# A minibinder against a DUF427 domain-containing protein

The target is a DUF427 domain-containing protein from an uncultured Shewanella species.

Target sequence: MSELTQHYADIKPSSQHVQFMLDGVIVANSHQALILKEVSPKGEFPPVWYIPVGDIIGTYLDKTNLHTFCPIKGEASYYSMNVNGTVYDNIVWYYSDPLPPVAAIKGYVSFDLSRVSHSIIS

Starting binder, 80 residues: QSRAEKLRDALLAELEAKGNTYFGLRIERNVEAGYNPQTLEVARQVEAERAEIERTAKSPEEAEERIEDLYFEVSRKFFP

A model of the two together, with the target as the first chain:
Amino acid sequence: MSELTQHYADIKPSSQHVQFMLDGVIVANSHQALILKEVSPKGEFPPVWYIPVGDIIGTYLDKTNLHTFCPIKGEASYYSMNVNGTVYDNIVWYYSDPLPPVAAIKGYVSFDLSRVSHSIIS
Amino acid sequence: QSRAEKLRDALLAELEAKGNTYFGLRIERNVEAGYNPQTLEVARQVEAERAEIERTAKSPEEAEERIEDLYFEVSRKFFP
């Protein structure tokens, strides 16, 4: 069995209210998140939050020319954020034309959670 | 056929033809697809760490396992 046939993603909607912060600033709020869980023969990836692009505060965003590729998701594009005068390079990604297994994330973005914090708001 | 679908199909054909690993080819295709310094820096880091593993591993089997672990960690960290 090829490694690629055992590599997949599962996407579930979340009813939680999630808020994203960078450098003490709220950069996004969403009630419409999707949670993507990527699984491979080597192990599971941590769950990844995807939120509608419209839930990001766009005044911080600058599109970059970085592109990366995932064989099950497609080609990712990136934004940097300028918050409080600091530029955080390539800190948001999205798939403008996601592959069929993850078609649901079209129109959604995700964050580099090593730099962006998030909270569940009850 | 989208650009992403062409890249996926090329990856699948190469896996079948060469018996290479998914994460190794994922990194290689991302270096080929990206044209900016961040992608090249990741590629250089991976090359350096792979070389250290090959220099210090006690057997080819150990090297292969450590390299695939490296490729998995790089893929999950840098290539969403």
């Amino acid at each position: 069995m090829s490694e690629l046939t055992q590599h997949y993603a599962d996407i579930k909607p979340s009813s939680q209210h999630v808020q994203f912060m960078l450098d003490g600033v709220i950069v996004a709020n969403s009630h419409q998140a999707l949670i993507l869980k990527e699984v491979s023969p080597k192990g599971e990836f941590p769950p990844v939050w995807y939120i509608p692009v419209g839930d990001i505060i766009g005044t911080y965003l600058d599109k970059t020319n970085l592109h990366t590729f995932c064989p099950i998701k497609g080609e990712a594009s990136y934004y940097s954020m300028n918050v409080n005068g600091t530029v955080y390079d390539n800190i948001v990604w999205y798939y403008s034309d996601p592959l069929p297994p993850v078609a649901a994330i079209k129109g959604y973005v995700s964050f580099d959670l090593s730099r962006v914090s998030h909270s569940i708001i009850s | 056929q989208s650009r992403a679908e062409k890249l996926r199909d090329a990856l699948l054909a190469e896996l079948e033809a060469k018996g290479n690993t998914y994460f190794g080819l994922r990194i290689e295709r991302n270096v080929e697809a990206g044209y900016n310094p961040q992608t090249l820096e990741v590629a250089r880091q991976v090359e350096a760490e792979r070389a250290e593993i090959e220099r210090t591993a006690k057997s080819p089997e150990e090297a292969e396992e450590r390299i695939e672990d490296l490729y998995f960690e790089v893929s999950r960290k840098f290539f969403p």

All structures and outcomes here are model predictions, and none has been tested by experiment.

## The binder's second helix and C-terminal end

In round 1, predicted binding after the paired swaps R26F and R76I remains comparable to that of the starting design, our initial template. On binder helix 2, R26 forms a salt bridge with target E38 and lies against target C70 and P71. Phenylalanine gives up the bridge, keeps the packing and adds target F69. On helix 4, I76 rests on target F45 and P46 just as arginine did. New packing may offset the lost charge pair, though the swaps cannot be judged separately here. Neither is kept.

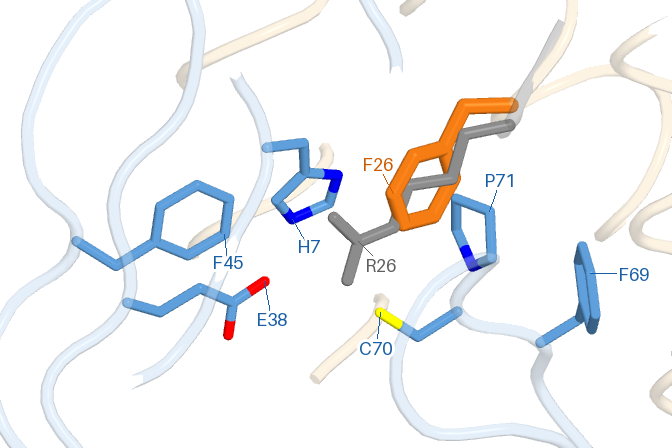
R26F beside target H7, E38, F45, F69, C70 and P71, with the old side chain in gray, the new one in orange and target residues in blue. The close-ups each come from a single predicted structure, whose polar contacts are dashed; only those that persist from model to model count as bonds in the text.

Against the template, R76A likely ties on binding in round 2. Alanine still reaches target F45 but falls short of P46. Most of the arginine, including its charge, therefore seems dispensable, and the template is unchanged.

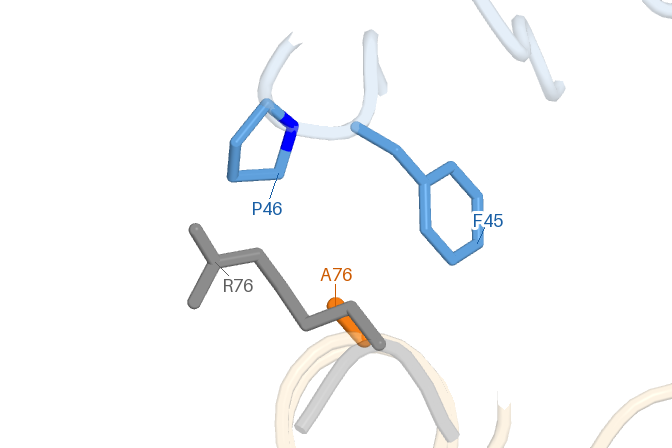
R76A with target F45 and P46.

Introduced in round 3, R26P produces a large predicted loss in binding. The model cannot place this variant reliably, so there are no new contacts to read. Proline cannot form the salt bridge to target E38, but neither could phenylalanine. The likelier trouble is the backbone: proline lacks the amide hydrogen a helix needs and may distort helix 2. The swap is discarded.

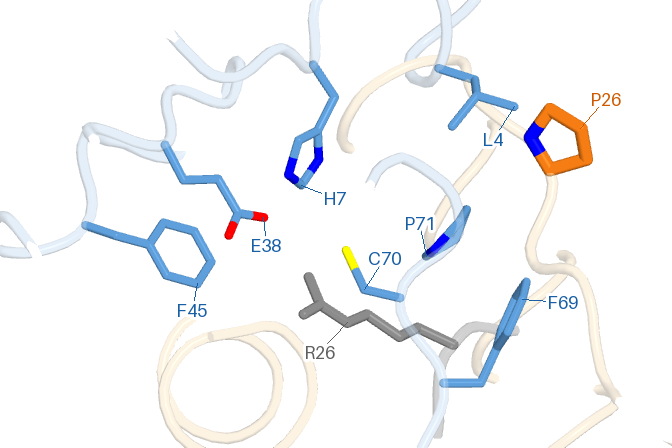
R26P, laid onto the earlier design's pose, with target L4, H7, E38, F45, F69, C70 and P71.

Predicted binding after E68L, in round 4, stays about level. E68 on binder helix 4 lies against target K42, close to the like charge of target E3. Leucine removes that apparent repulsion and keeps the K42 contact. Elsewhere, though, some contacts drop out, including the salt bridge from binder R26. Either the changes cancel or the repulsion costs little, and the template keeps its glutamate.

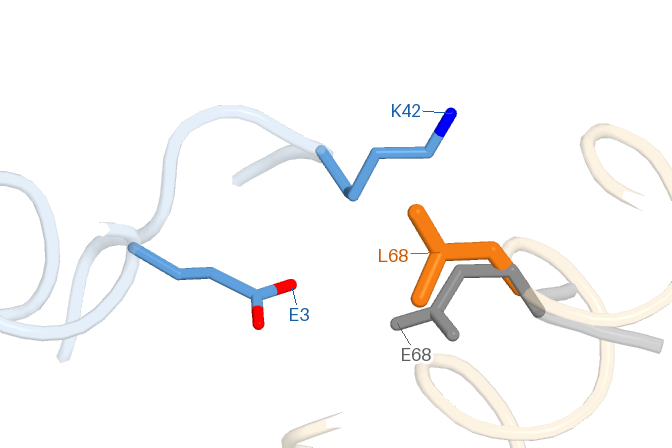
E68L with target E3 and K42.

In round 5, P80I likely loses to the template on binding. P80, the binder's C-terminal residue, nestles against target Y78 and W93 while its backbone hydrogen-bonds to target Y95. Isoleucine yields no trustworthy pose, so any explanation is tentative. Proline rings often sit well against aromatic faces, and this one may also hold the chain end in shape. Proline stays.

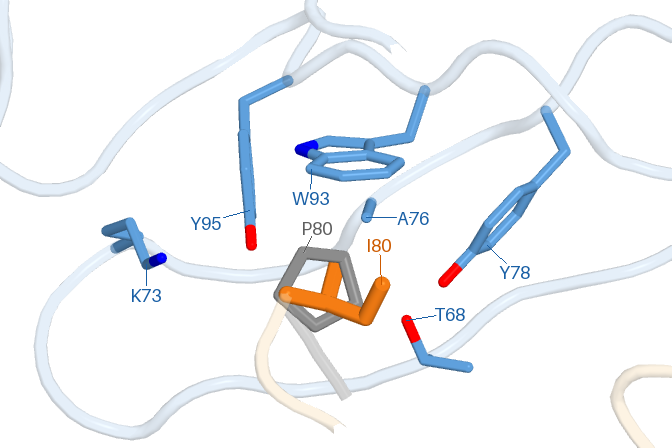
P80I with target T68, K73, A76, Y78, W93 and Y95.

## Helix 2 across the target's loops and strand

Introduced in round 6, R26W produces a predicted gain in binding. Tryptophan gives up the salt bridge to target E38 but spreads across target H7, F45, F69, C70 and P71, and it hydrogen-bonds to the backbone of F69. Phenylalanine at this position made neither that bond nor the H7 and F45 contacts, which suggests that the indole's breadth and its NH donor are what count.

Nearby, binder F23 loses touch with target H7 and F45. Binder Y22 gains a hydrogen bond to H7, but that also appeared in rounds 1 and 4 without a net benefit. The R26W design becomes the template.

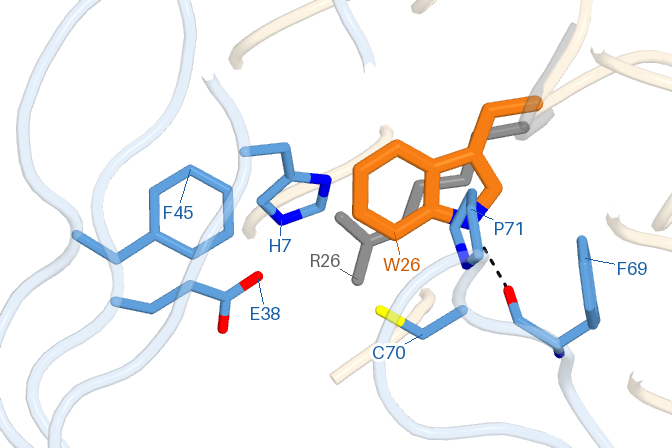
R26W with target H7, E38, F45, F69, C70 and P71.

Predicted binding deteriorates after N30R in round 7. N30 sits one helical turn from W26, where it touches target F69 and hydrogen-bonds to its backbone. Arginine loses the bond and only grazes target T68, F69, C70 and Y78. A short amide seems to match the distance to that backbone better than a long, flexible chain does, so N30 is retained.

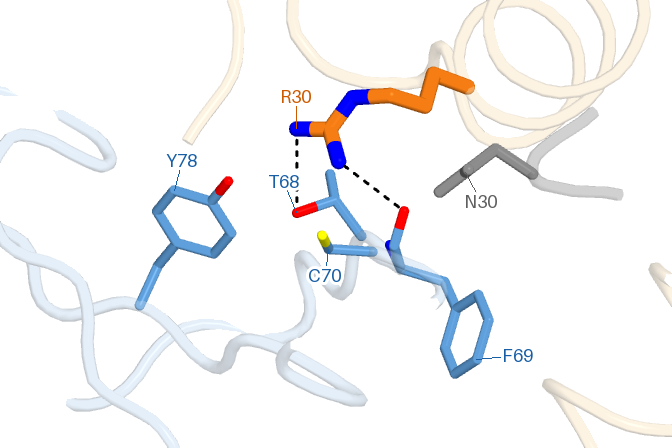
N30R with target T68, F69, C70 and Y78.

Against the template, Y22R likely loses on binding by a wide margin in round 8. Y22 on helix 2 covers target E3, L4, H7 and P71 and hydrogen-bonds to H7. Arginine might seem a natural partner for E3, yet the model finds no convincing placement for the variant. Presumably a charged chain cannot replace the flat ring over this partly nonpolar patch. The template keeps tyrosine.

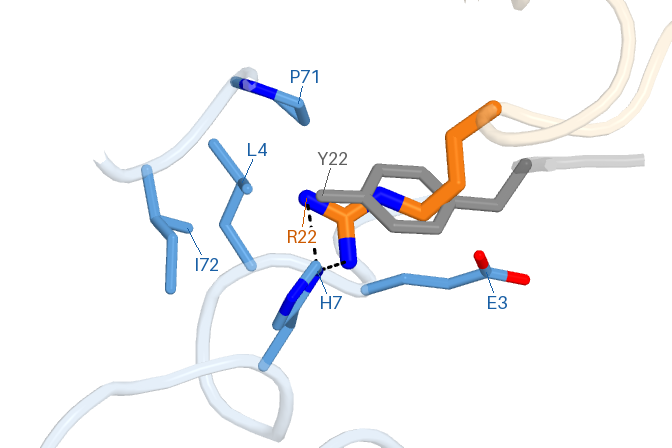
Y22R with target E3, L4, H7, P71 and I72.

Introduced in round 9, N30W produces a predicted loss in binding. Tryptophan leans on target T68 and gives up both the packing on F69 and the hydrogen bond to its backbone. As with arginine, binder F79 also comes away from target T68. Both large replacements thus forfeit the same bond, suggesting that this site needs a compact, well-aimed polar group. N30 stays.

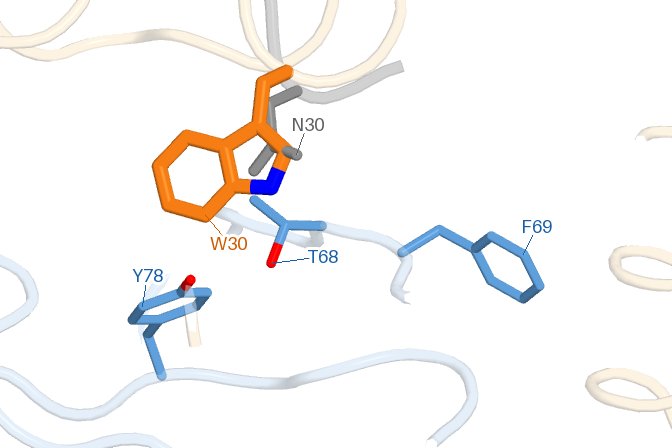
N30W, with the old binder laid onto the new pose, beside target T68, F69 and Y78.

In round 10, predicted binding improves after F23Y. F23 on helix 2 rests against S40 and K42 in a target loop. Tyrosine preserves that packing and adds hydrogen bonds to S40 and to the backbone of K42. The only chemical difference is a hydroxyl, so the gain most plausibly comes from satisfying polar groups already within the ring's reach. Y23 joins W26 in the template.

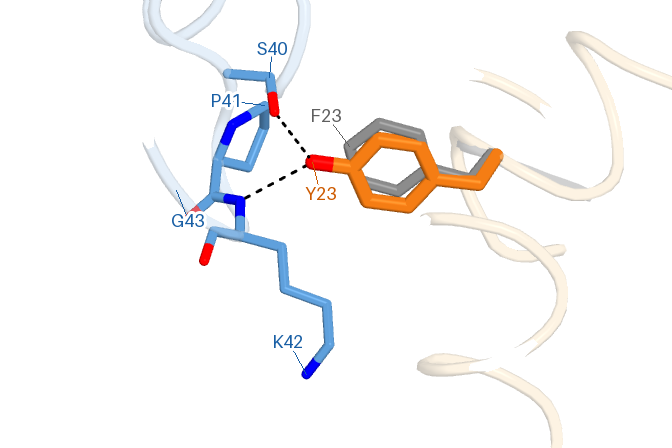
F23Y with target S40, P41, K42 and G43.

## Helix 1 and its neighbours on helix 2

Against the template, L11F and A33I together likely win on binding in round 11. L11 on helix 1 only brushes target F69 and P71, whereas phenylalanine settles against both. A33 on helix 2 has no consistent target contact, whereas isoleucine reaches F69. Both swaps add nonpolar surface around the same target ring, probably filling space that was loosely packed. Neither is tried alone, so the credit belongs to the pair, and both enter the template.

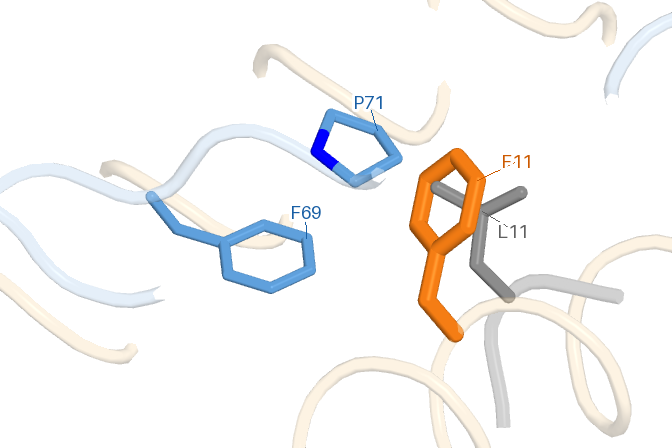
L11F with target F69 and P71.

Introduced in round 12, R29Y produces no net change in predicted binding. R29 on helix 2 makes only glancing contact with target F69, and tyrosine packs against it properly. A few contacts also appear elsewhere, so the contacts alone do not explain the tie. Perhaps F69 is already covered well enough that another ring adds little. The swap is not carried forward.

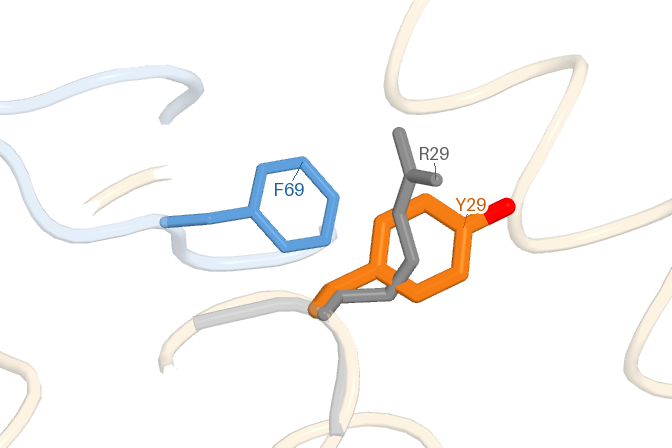
R29Y with target F69.

Predicted binding remains comparable after E5M in round 13. E5 on helix 1 touches target L99, and methionine extends the contact to P100. A nonpolar chain suits those partners chemically, but the extra surface apparently contributes little, and E5 stays.

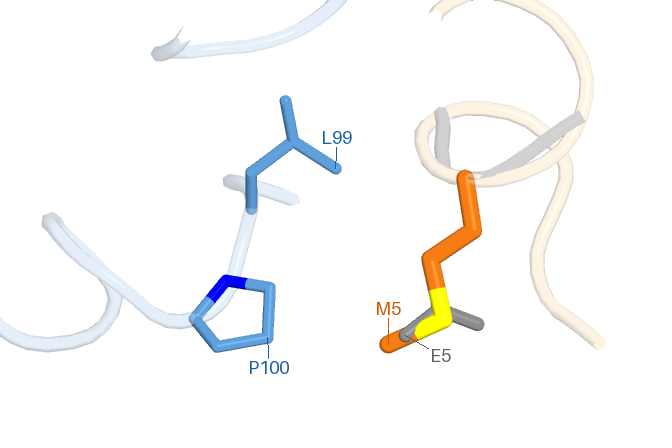
E5M with target L99 and P100.

In round 14, Y22K likely loses to the template on binding. Y22 now spans target E3, L4, H7, P41 and P71. Lysine keeps the E3 contact and a hydrogen bond to H7 but abandons the rest. Its neighbours loosen too: binder Y23 loses its packing on target S40 and its bond to the K42 backbone, and binder W26 leaves target F45. Taken with the arginine result, this suggests that the ring's packing is what matters, and that it may help seat the adjacent aromatics. Y22 is retained.

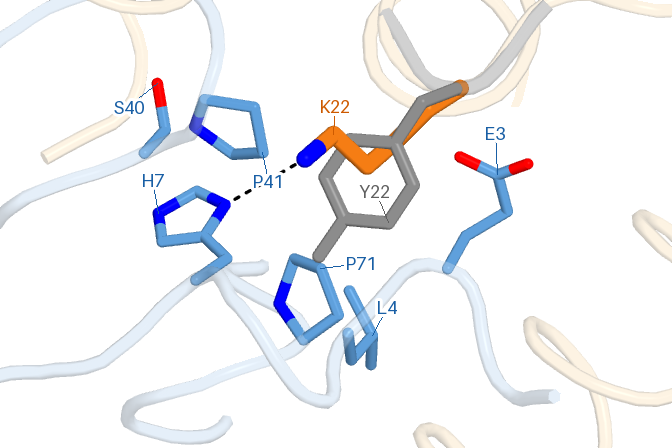
Y22K with target E3, L4, H7, S40, P41 and P71.

Introduced in round 15, F11Y leaves predicted binding essentially unchanged. Tyrosine lies against target F69 and P71 as phenylalanine does, with only peripheral contacts shifting. Unlike the hydroxyl added at position 23, this one finds no hydrogen-bond partner on the target, which may be why it brings nothing. The template keeps F11.

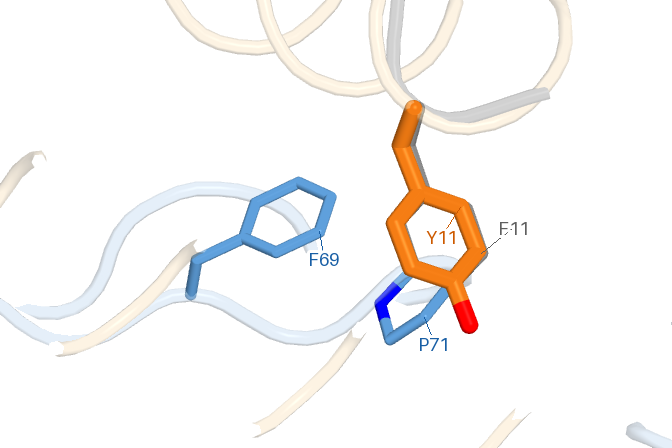
F11Y with target F69 and P71.

Predicted binding after E16S, in round 16, remains comparable. At this helix 1 position neither glutamate nor serine makes a lasting contact with the target, so a tie is unsurprising. The template is unchanged.

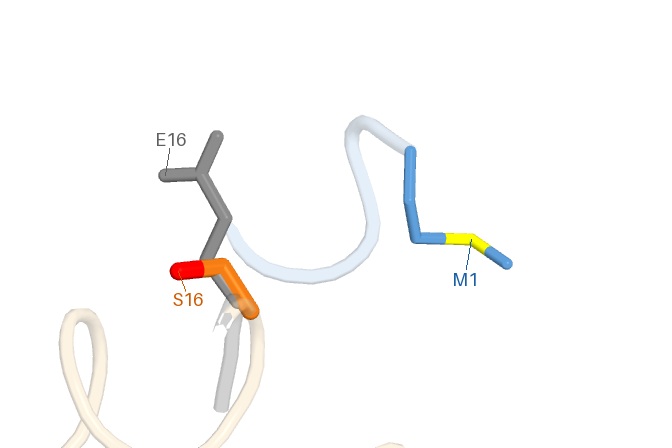
E16S with target M1.

## The assembled interface

The best design overall is the round 11 template, carrying L11F, F23Y, R26W and A33I. It is predicted to bind far better than the starting design, and its interface is modelled with confidence.

Final binder: QSRAEKLRDAFLAELEAKGNTYYGLWIERNVEIGYNPQTLEVARQVEAERAEIERTAKSPEEAEERIEDLYFEVSRKFFP

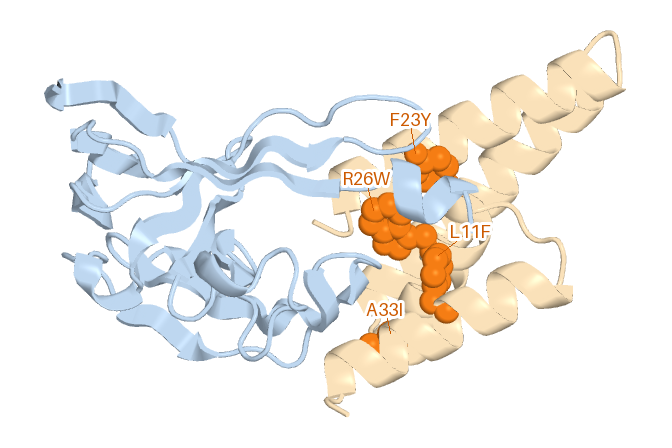
The whole final complex, with the target in pale blue, the binder in pale orange and the side chains that differ from the start as orange spheres.

## What this target wants from a binder

The predictions favor an aromatic cluster on binder helix 2 that combines packing with hydrogen bonds. That means tyrosine at 22 over target L4, H7 and P71, tyrosine at 23 bonding to the S40–K42 loop, and tryptophan at 26 spanning H7, F45, C70 and P71 while bonding to the F69 backbone. Position 30 does best with the compact asparagine, which bonds to that same backbone.

Around target F69, the predictions favor an aromatic ring at binder position 11 together with isoleucine at 33. At the binder's C-terminus, they favor proline over isoleucine beside target W93 and Y95. Positions 5, 16, 29, 68 and 76 tolerate the swaps tried, with no predicted benefit from extra contact at 5 or 29, or from removing the like charge at 68.

The changes to avoid, by these predictions, are proline at 26 within the helix, a long positively charged chain in place of Y22, and a large side chain in place of N30.